Researcher: The target is a thioesterase domain-containing protein from Croceicoccus, possibly just one domain of it, and the binder is a 70-residue minibinder.

Target: MTWTIGAADHFVGSVLGRLFVRAESDGCARVRLEPLEHHRNVNGVYHGGAILSLIDSAIFPATMLLTGKTDLNVATIDLQTQFVAPGDLDRPLDALVTLTRETGRMTFTRGVVVQDDDVVASFTALQRKIAG

Starting binder: MITYEELKQIAKEGKNPKSERAKIVLGFVRKEQLANKPAWLPYETFEELADAVKNGASFEEIYRIVMENR

Where is the site?

Modeller: It spans the target's strand from Leu19 to Ser25, a helical patch including Phe60, Pro61, Met64 and Leu65, and the loop residues Gly68 and Thr70. The binder presents its second and third helices and the loop between them. All structures and effects here are computed predictions about the interface, not measurements.

Researcher: What about Phe46Met with Glu48Trp? In the binder's third helix, Phe46 rests against target Val21, Phe60, Pro61, Met64 and Leu65, while Glu48 has no stable contact.

Modeller: Predicted binding is much weaker, and the model cannot place the binder reliably. Flexible methionine may fill that hydrophobic patch less well than a ring, though the tryptophan could also be responsible.

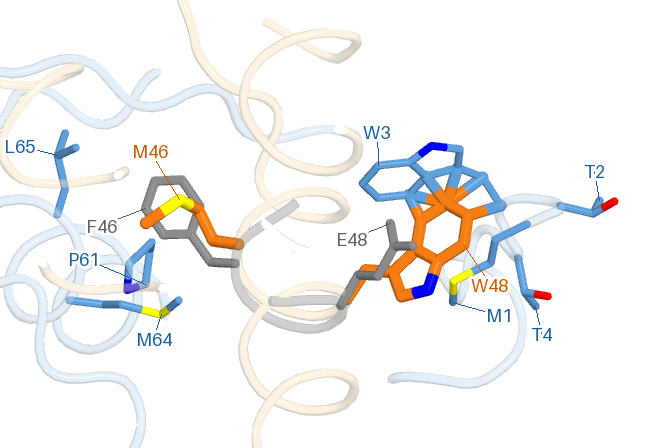
Phe46Met and Glu48Trp near target Trp3, Pro61, Met64 and Leu65, with old side chains gray, new ones orange and target residues blue. Here and below, any dashes link polar atoms that lie close in one sampled model; some don't hold up in repeat predictions, and the text doesn't count them.

Researcher: And Ala39Ile with Glu47Phe? Binder Ala39, in the loop, makes no lasting contact, and Glu47 grazes target Ala8 and Phe60.

Modeller: This mutant is predicted to strengthen binding and becomes the best design so far. Phe47 lies against target Phe60, and Ile39 brushes target Val21 and Arg22. A nonpolar neighbour probably suits Phe60 better than a carboxylate, but either mutation could contribute.

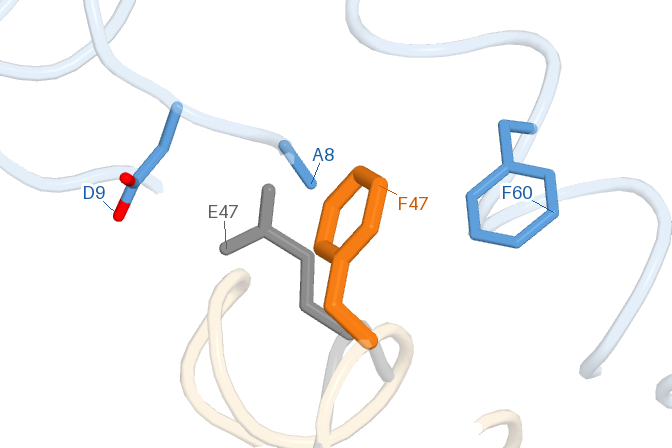
Glu47Phe with target Ala8, Asp9 and Phe60.

Researcher: What do Leu49Val and Ala50Phe do? In the third helix, Leu49 meets target Met64 and Thr70, and Ala50 lightly touches both, plus Phe60.

Modeller: They are predicted to impair binding and are dropped. Val49 loses touch with the target, while Phe50 reaches target Met64, Gly68, Lys69 and Thr70. The binder shifts, and its second helix loses contacts. Valine may be too short, or the ring may push the binder aside.

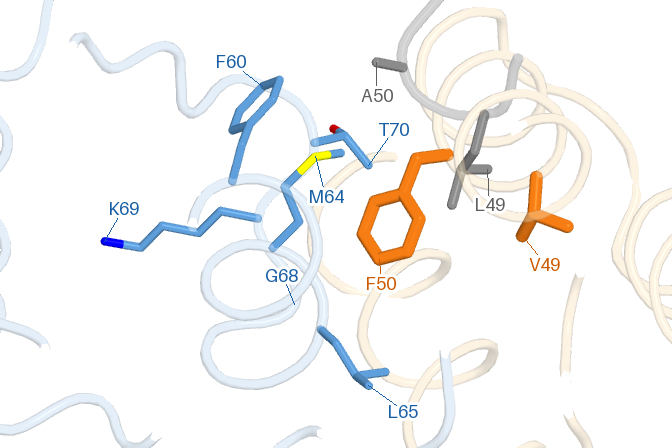
Ala50Phe and Leu49Val with target Phe60, Met64, Gly68, Lys69 and Thr70.

Researcher: How about Phe47Val with Ala50Thr? Binder Phe47 leans on target Phe60, and Ala50 skims Phe60, Met64 and Thr70.

Modeller: Predicted binding is essentially unchanged, so the best design so far stands. Val47 only brushes target Phe60, binder Tyr43 picks up contact with it, and Thr50 keeps alanine's light contacts. A ring at 47 seems dispensable in this combination.

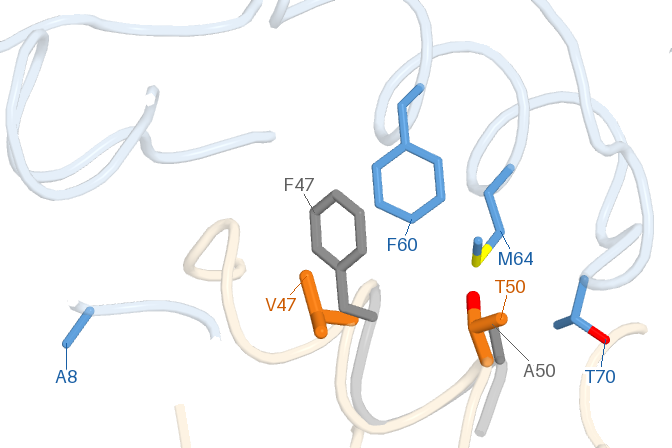
Ala50Thr and Phe47Val with target Ala8, Phe60, Met64 and Thr70.

Researcher: What of Lys23Arg with Leu26His, in the second helix? Lys23 contacts target Gly68, and Leu26 covers target Met64, Leu65 and Gly68.

Modeller: That is a large predicted loss, and neither is kept. Arg23 makes no stable contact and His26 just grazes target Leu65. The binder moves, and its Arg30 loses a hydrogen bond to the Leu65 backbone. Polar histidine may suit this greasy patch poorly, though its effect isn't isolated.

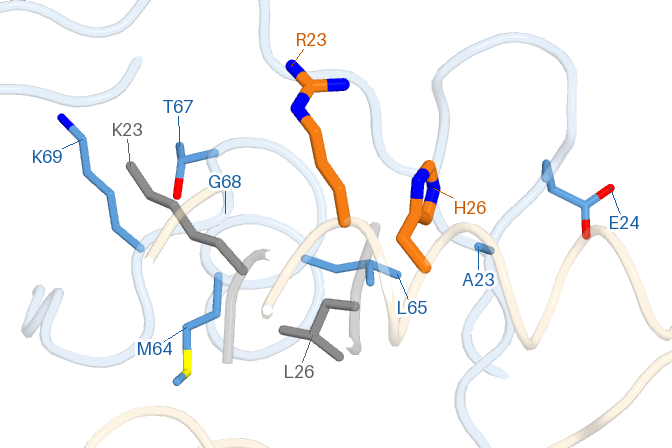
Leu26His and Lys23Arg with target Met64, Leu65, Gly68 and Lys69.

Researcher: Consider Arg30Ile with Trp40Met. Binder Arg30, in the second helix, touches target Ala23, Leu65 and Leu66 and hydrogen-bonds to the Leu65 backbone. Trp40, in the loop, spans target Phe20, Val21, Arg22, Arg30 and Arg32.

Modeller: This mutant is far less likely to bind, by the model, and is discarded. No dependable binding position emerges. Isoleucine's side chain cannot donate a hydrogen bond and methionine lacks tryptophan's broad face, so two anchors may be lost together.

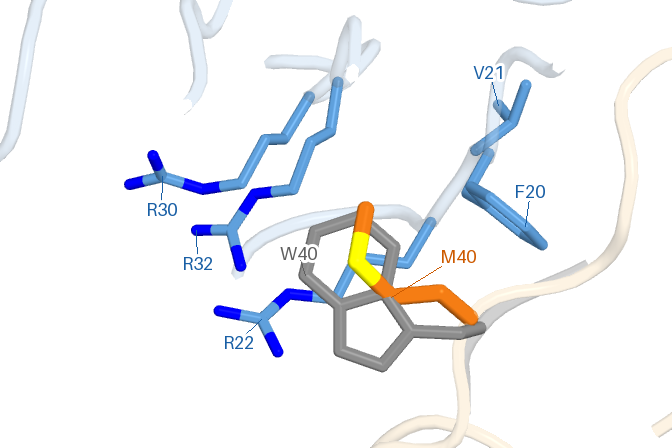
Trp40Met with target Phe20, Val21, Arg22, Arg30 and Arg32.

Researcher: And Leu34Ala with Trp40Tyr? Leu34, in the second helix, touches target Ser25, and Trp40 has that same broad footprint.

Modeller: Predicted binding is weaker, so both are left behind. Ala34 still meets target Ser25. Tyr40 keeps target Phe20, Val21 and Arg22 but misses Arg30 and Arg32. Its smaller ring probably covers too little, although the shorter side chain at 34 may cost something too.

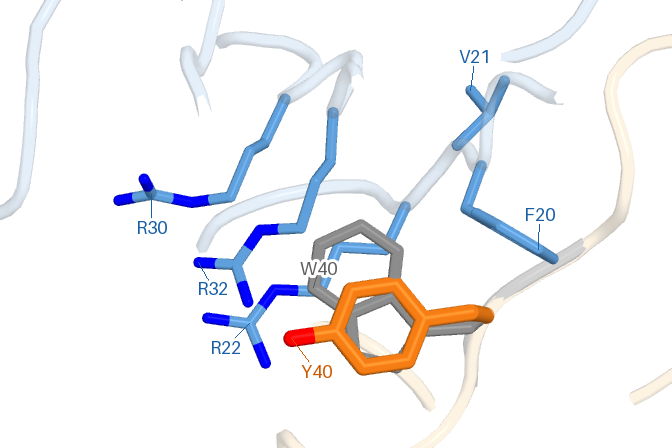
Trp40Tyr with target Phe20, Val21, Arg22, Arg30 and Arg32.

Researcher: What about Ser19Ala with Ala35Glu? Both positions are in the second helix, without stable target contacts.

Modeller: The pair is predicted to weaken binding sharply and is rejected. Neither new residue engages the target, yet the binder shifts, and its Lys23 and Leu26 lose contacts around target Met64, Leu65 and Gly68. The contacts don't explain why it moves.

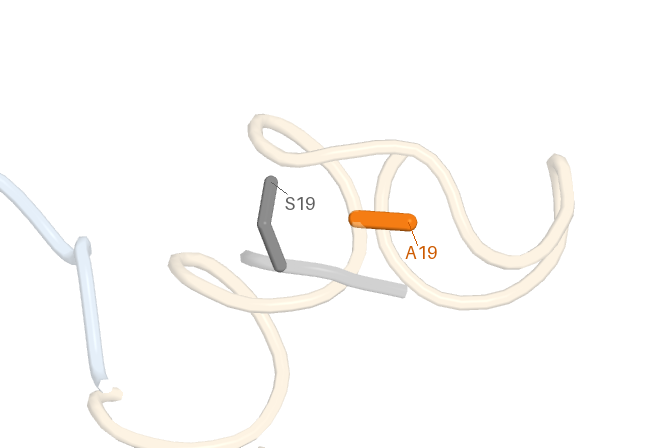
Ser19Ala, with the old binder laid onto the new pose and no target residue close enough to draw.

Researcher: How does Arg30Tyr with Trp40Tyr fare? Binder Arg30 hydrogen-bonds to the backbone of target Leu65, and Trp40 lies over the target's strands.

Modeller: It gives a large predicted loss, with no trustworthy placement, and is dropped. Tyr40 still docks when paired with Ala34, which casts suspicion on position 30. A rigid ring may be unable to reproduce arginine's reach to the backbone.

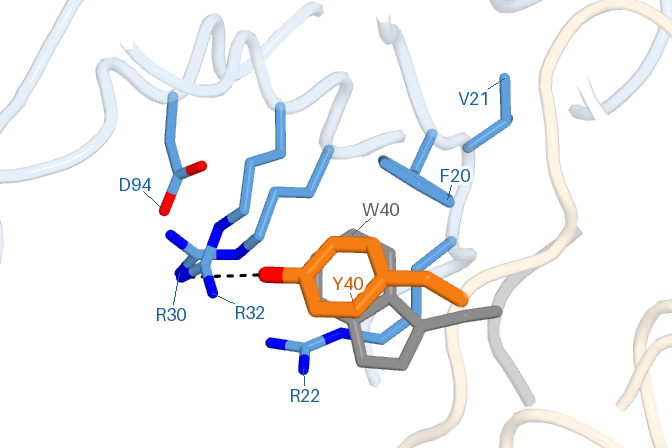
Trp40Tyr with target Phe20, Val21, Arg22, Arg30, Arg32 and Asp94.

Researcher: And Ala22Asp with Leu41Asn? Ala22, in the second helix, skims target Gly68 and Thr70. Leu41, in the loop, pairs backbone to backbone with target Val21.

Modeller: Predicted binding is far weaker, and neither carries forward. Asn41 keeps that pairing and adds a hydrogen bond to the Val21 backbone. But Asp22 makes no lasting contact, the binder shifts, and its Leu26 leaves target Met64 and Leu65. The added polarity may unsettle the binder's own packing.

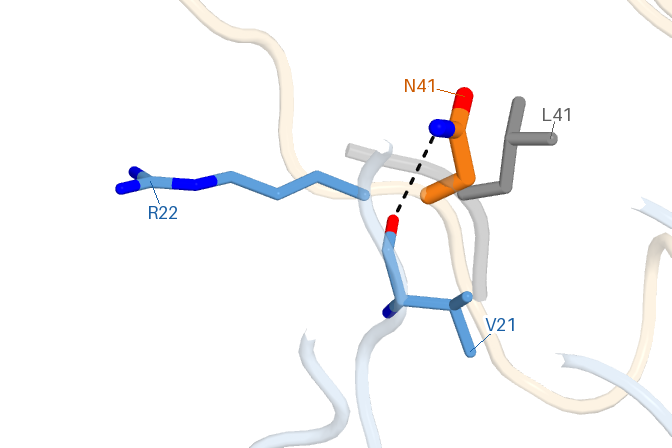
Leu41Asn with target Val21 and Arg22.

Researcher: What happens with Glu44Gln and Phe46Gln? In the third helix, Glu44 forms a salt bridge with target Arg18, and Phe46 nestles among target Val21, Pro61, Met64 and Leu65.

Modeller: They are predicted to impair binding severely and are set aside. The model finds no convincing complex. Gln44 lacks the charge for a salt bridge, and Gln46 offers a polar amide to a hydrophobic patch. Either could matter.

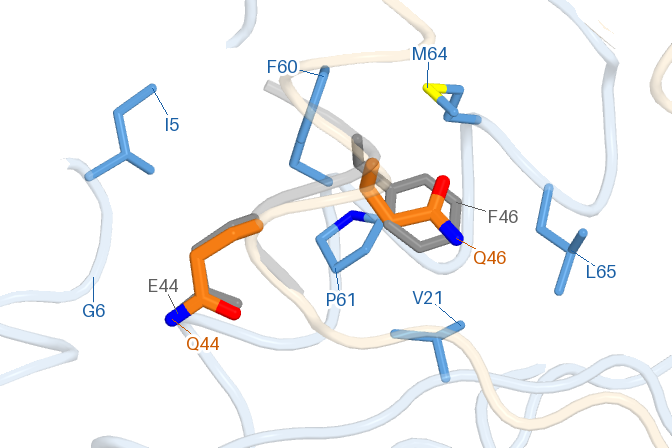
Phe46Gln and Glu44Gln with target Ile5, Val21, Phe60, Pro61, Met64 and Leu65.

Researcher: And Trp40Tyr with Phe46Leu? Binder Trp40 covers the strand face around target Phe20, and Phe46 fills that hydrophobic patch.

Modeller: This mutant is less likely to bind, by the model, and isn't kept. Tyr40 retains only target Phe20, while Leu46 holds target Val21, Pro61 and Met64 but loses Leu65. Both side chains are smaller, and the reduced coverage is the probable cost.

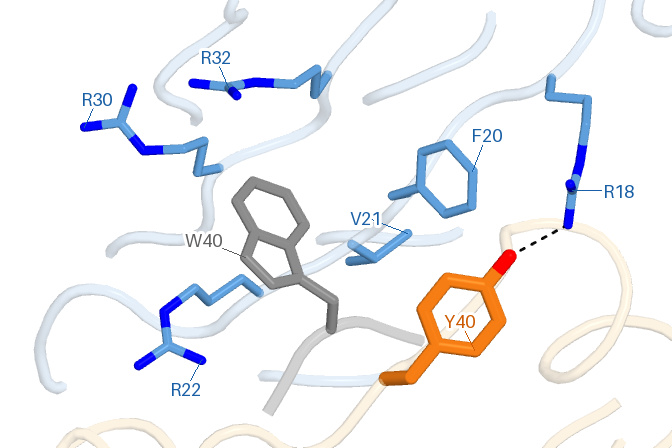
Trp40Tyr with target Arg18, Phe20, Val21, Arg22, Arg30 and Arg32.

Researcher: What about Gly27Ala in the second helix with Asp51Glu in the third? Neither original residue has a stable target contact.

Modeller: Predicted binding is stronger, making this the best design so far. The new residues also stay off the target. Binder Gln33 regains hydrogen bonds with target Arg22 and Ala23, while binder Leu26 and Val29 lose target Leu65. Alanine and glutamate favor helices more than glycine and aspartate, so a steadier scaffold is a plausible reason.

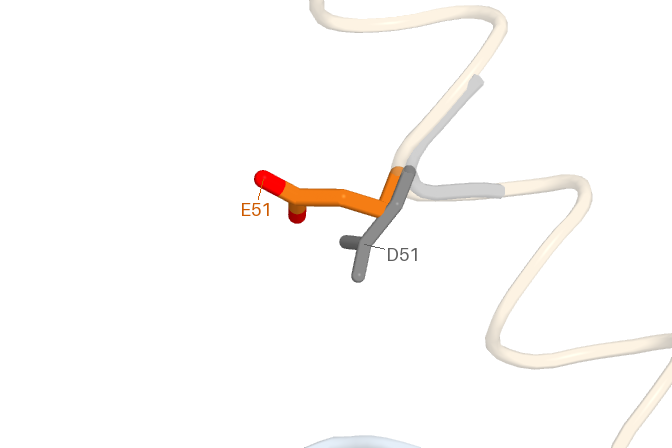
Asp51Glu, with no target residue near enough to be drawn.

Researcher: How about Lys8Glu with Leu26Phe? Lys8, in the first helix, has no lasting contact, and Leu26 now meets target Met64 and Gly68.

Modeller: The result is a large predicted loss, so both are dropped. Phe26 adds target Leu65 and Thr70, and Glu8 remains off the interface. Elsewhere, binder Gln33 loses a hydrogen bond to target Arg22, and binder Leu49 loses target Thr70. These contacts don't reveal which mutation is responsible.

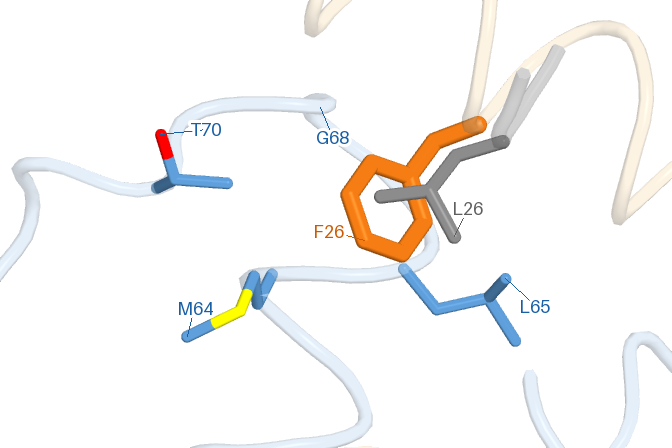
Leu26Phe with target Met64, Leu65, Gly68 and Thr70.

Researcher: And Leu26Phe with Lys37Pro? Leu26 has those same partners, and Lys37, in the loop, brushes target Arg22.

Modeller: This pair is predicted to weaken binding greatly and is rejected. Phe26 adds target Leu65, but Pro37 loses touch with the target, and binder Gln33 and Leu49 give up the same contacts as before. Proline may constrain the loop unfavorably, though that isn't isolated.

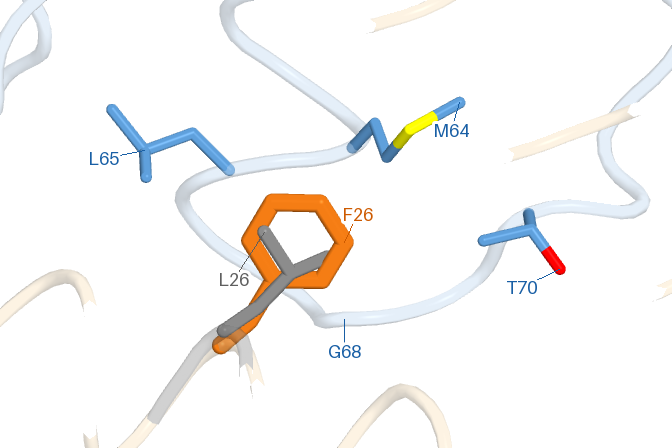
Leu26Phe with target Met64, Leu65, Gly68 and Thr70.

Researcher: What do Pro38Asp and Glu68Gly do? Binder Pro38, in the loop, grazes target Arg22, and Glu68, in the fourth helix, has no stable contact.

Modeller: They are predicted to improve binding, and this becomes the best design so far. Neither new residue holds a target contact. Binder Lys37 now settles against target Arg22, although Gln33 loses its backbone hydrogen bond there. Removing proline may let the loop adjust, but the two mutations can't be separated.

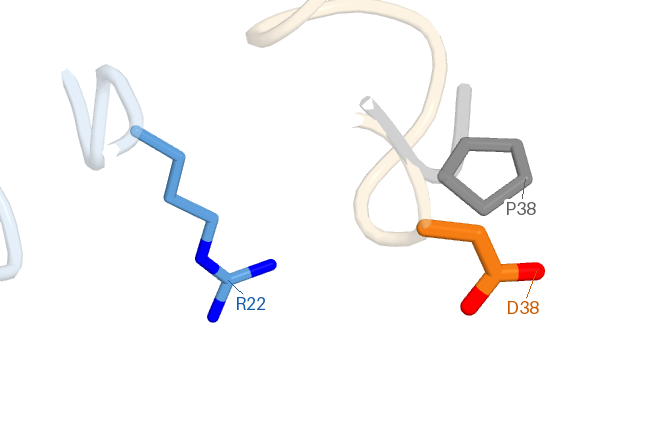
Pro38Asp with target Arg22.

Researcher: And Ala35Glu with Ala50Phe? Binder Ala35 makes no lasting contact, and Ala50 lightly touches target Phe60, Met64 and Thr70.

Modeller: Predicted binding is much weaker, and both are discarded. Glu35 stays off the target. Phe50 presses against target Met64 and Thr70, while binder Leu49 loses Thr70, which suggests crowding. Both mutations also appear in earlier predicted losses, so either may contribute.

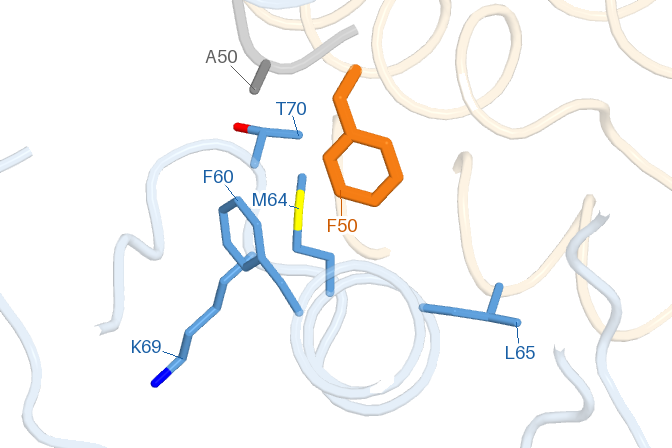
Ala50Phe with target Phe60, Met64, Leu65, Lys69 and Thr70.

Researcher: What about Asn16Leu with Leu26Phe? Asn16, in a binder loop, has no stable contact, and Leu26 rests against target Met64 and Gly68.

Modeller: Predicted binding is about the same, so the best design so far stays. Leu16 is off the interface, Phe26 adds target Leu65, and binder Gln33 regains its backbone hydrogen bond with target Arg22. Phe26 can apparently be accommodated, so its earlier predicted losses may reflect the accompanying mutations or the different background.

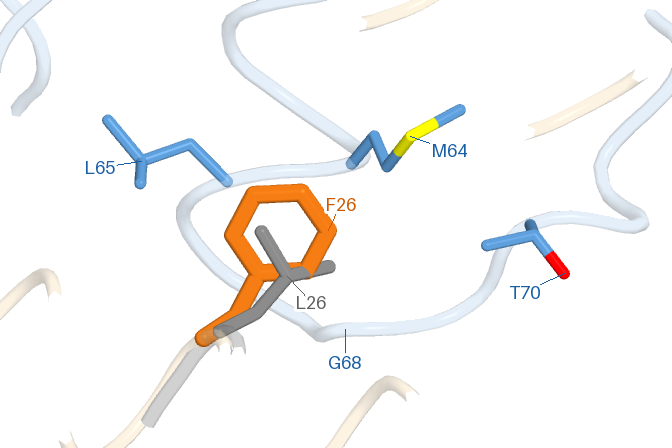
Leu26Phe with target Met64, Leu65, Gly68 and Thr70.

Researcher: Which design is best overall?

Modeller: The one carrying Gly27Ala, Pro38Asp, Ala39Ile, Glu47Phe, Asp51Glu and Glu68Gly. Its predicted binding is far stronger than the starting binder's, and the model is confident in its interface.

Final binder: MITYEELKQIAKEGKNPKSERAKIVLAFVRKEQLANKDIWLPYETFFELAEAVKNGASFEEIYRIVMGNR

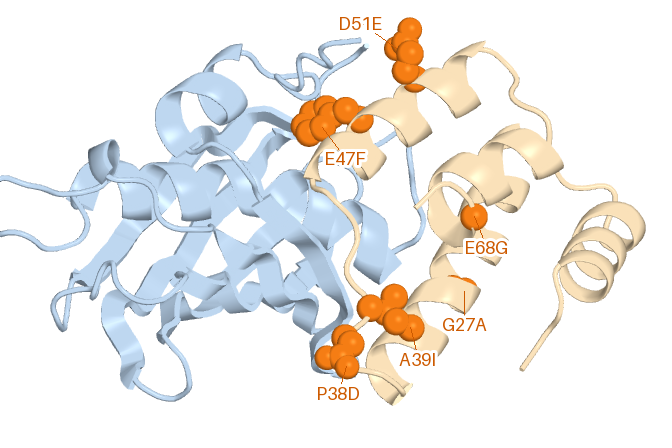
The whole final complex, with the target pale blue, the binder pale orange and side chains that differ from the start as orange spheres.

Researcher: So what does this target want from a binder?

Modeller: The predictions favor large hydrophobic anchors: binder Trp40 across the target's strands, and Phe46 among target Val21, Pro61, Met64 and Leu65. They favor binder Arg30 reaching the backbone of target Leu65. Binder Leu41 and Tyr43 pair with the backbone of target Val21 and Leu19, and Gln33 adds hydrogen bonds along that strand.

Around these, the predictions favor leucine at binder positions 26 and 49 near target Met64, a nonpolar residue at 47 beside target Phe60, and a small one at 50. Helix-friendly residues off the interface and a loop without Pro38 may also help.

They disfavor shrinking the aromatic anchors, replacing binder Arg30, placing polar groups at 26 or 46, adding bulk at 50, and putting glutamate at 35. Since every mutation comes paired with another, these preferences are inferences, and extra contacts alone do not ensure a predicted gain.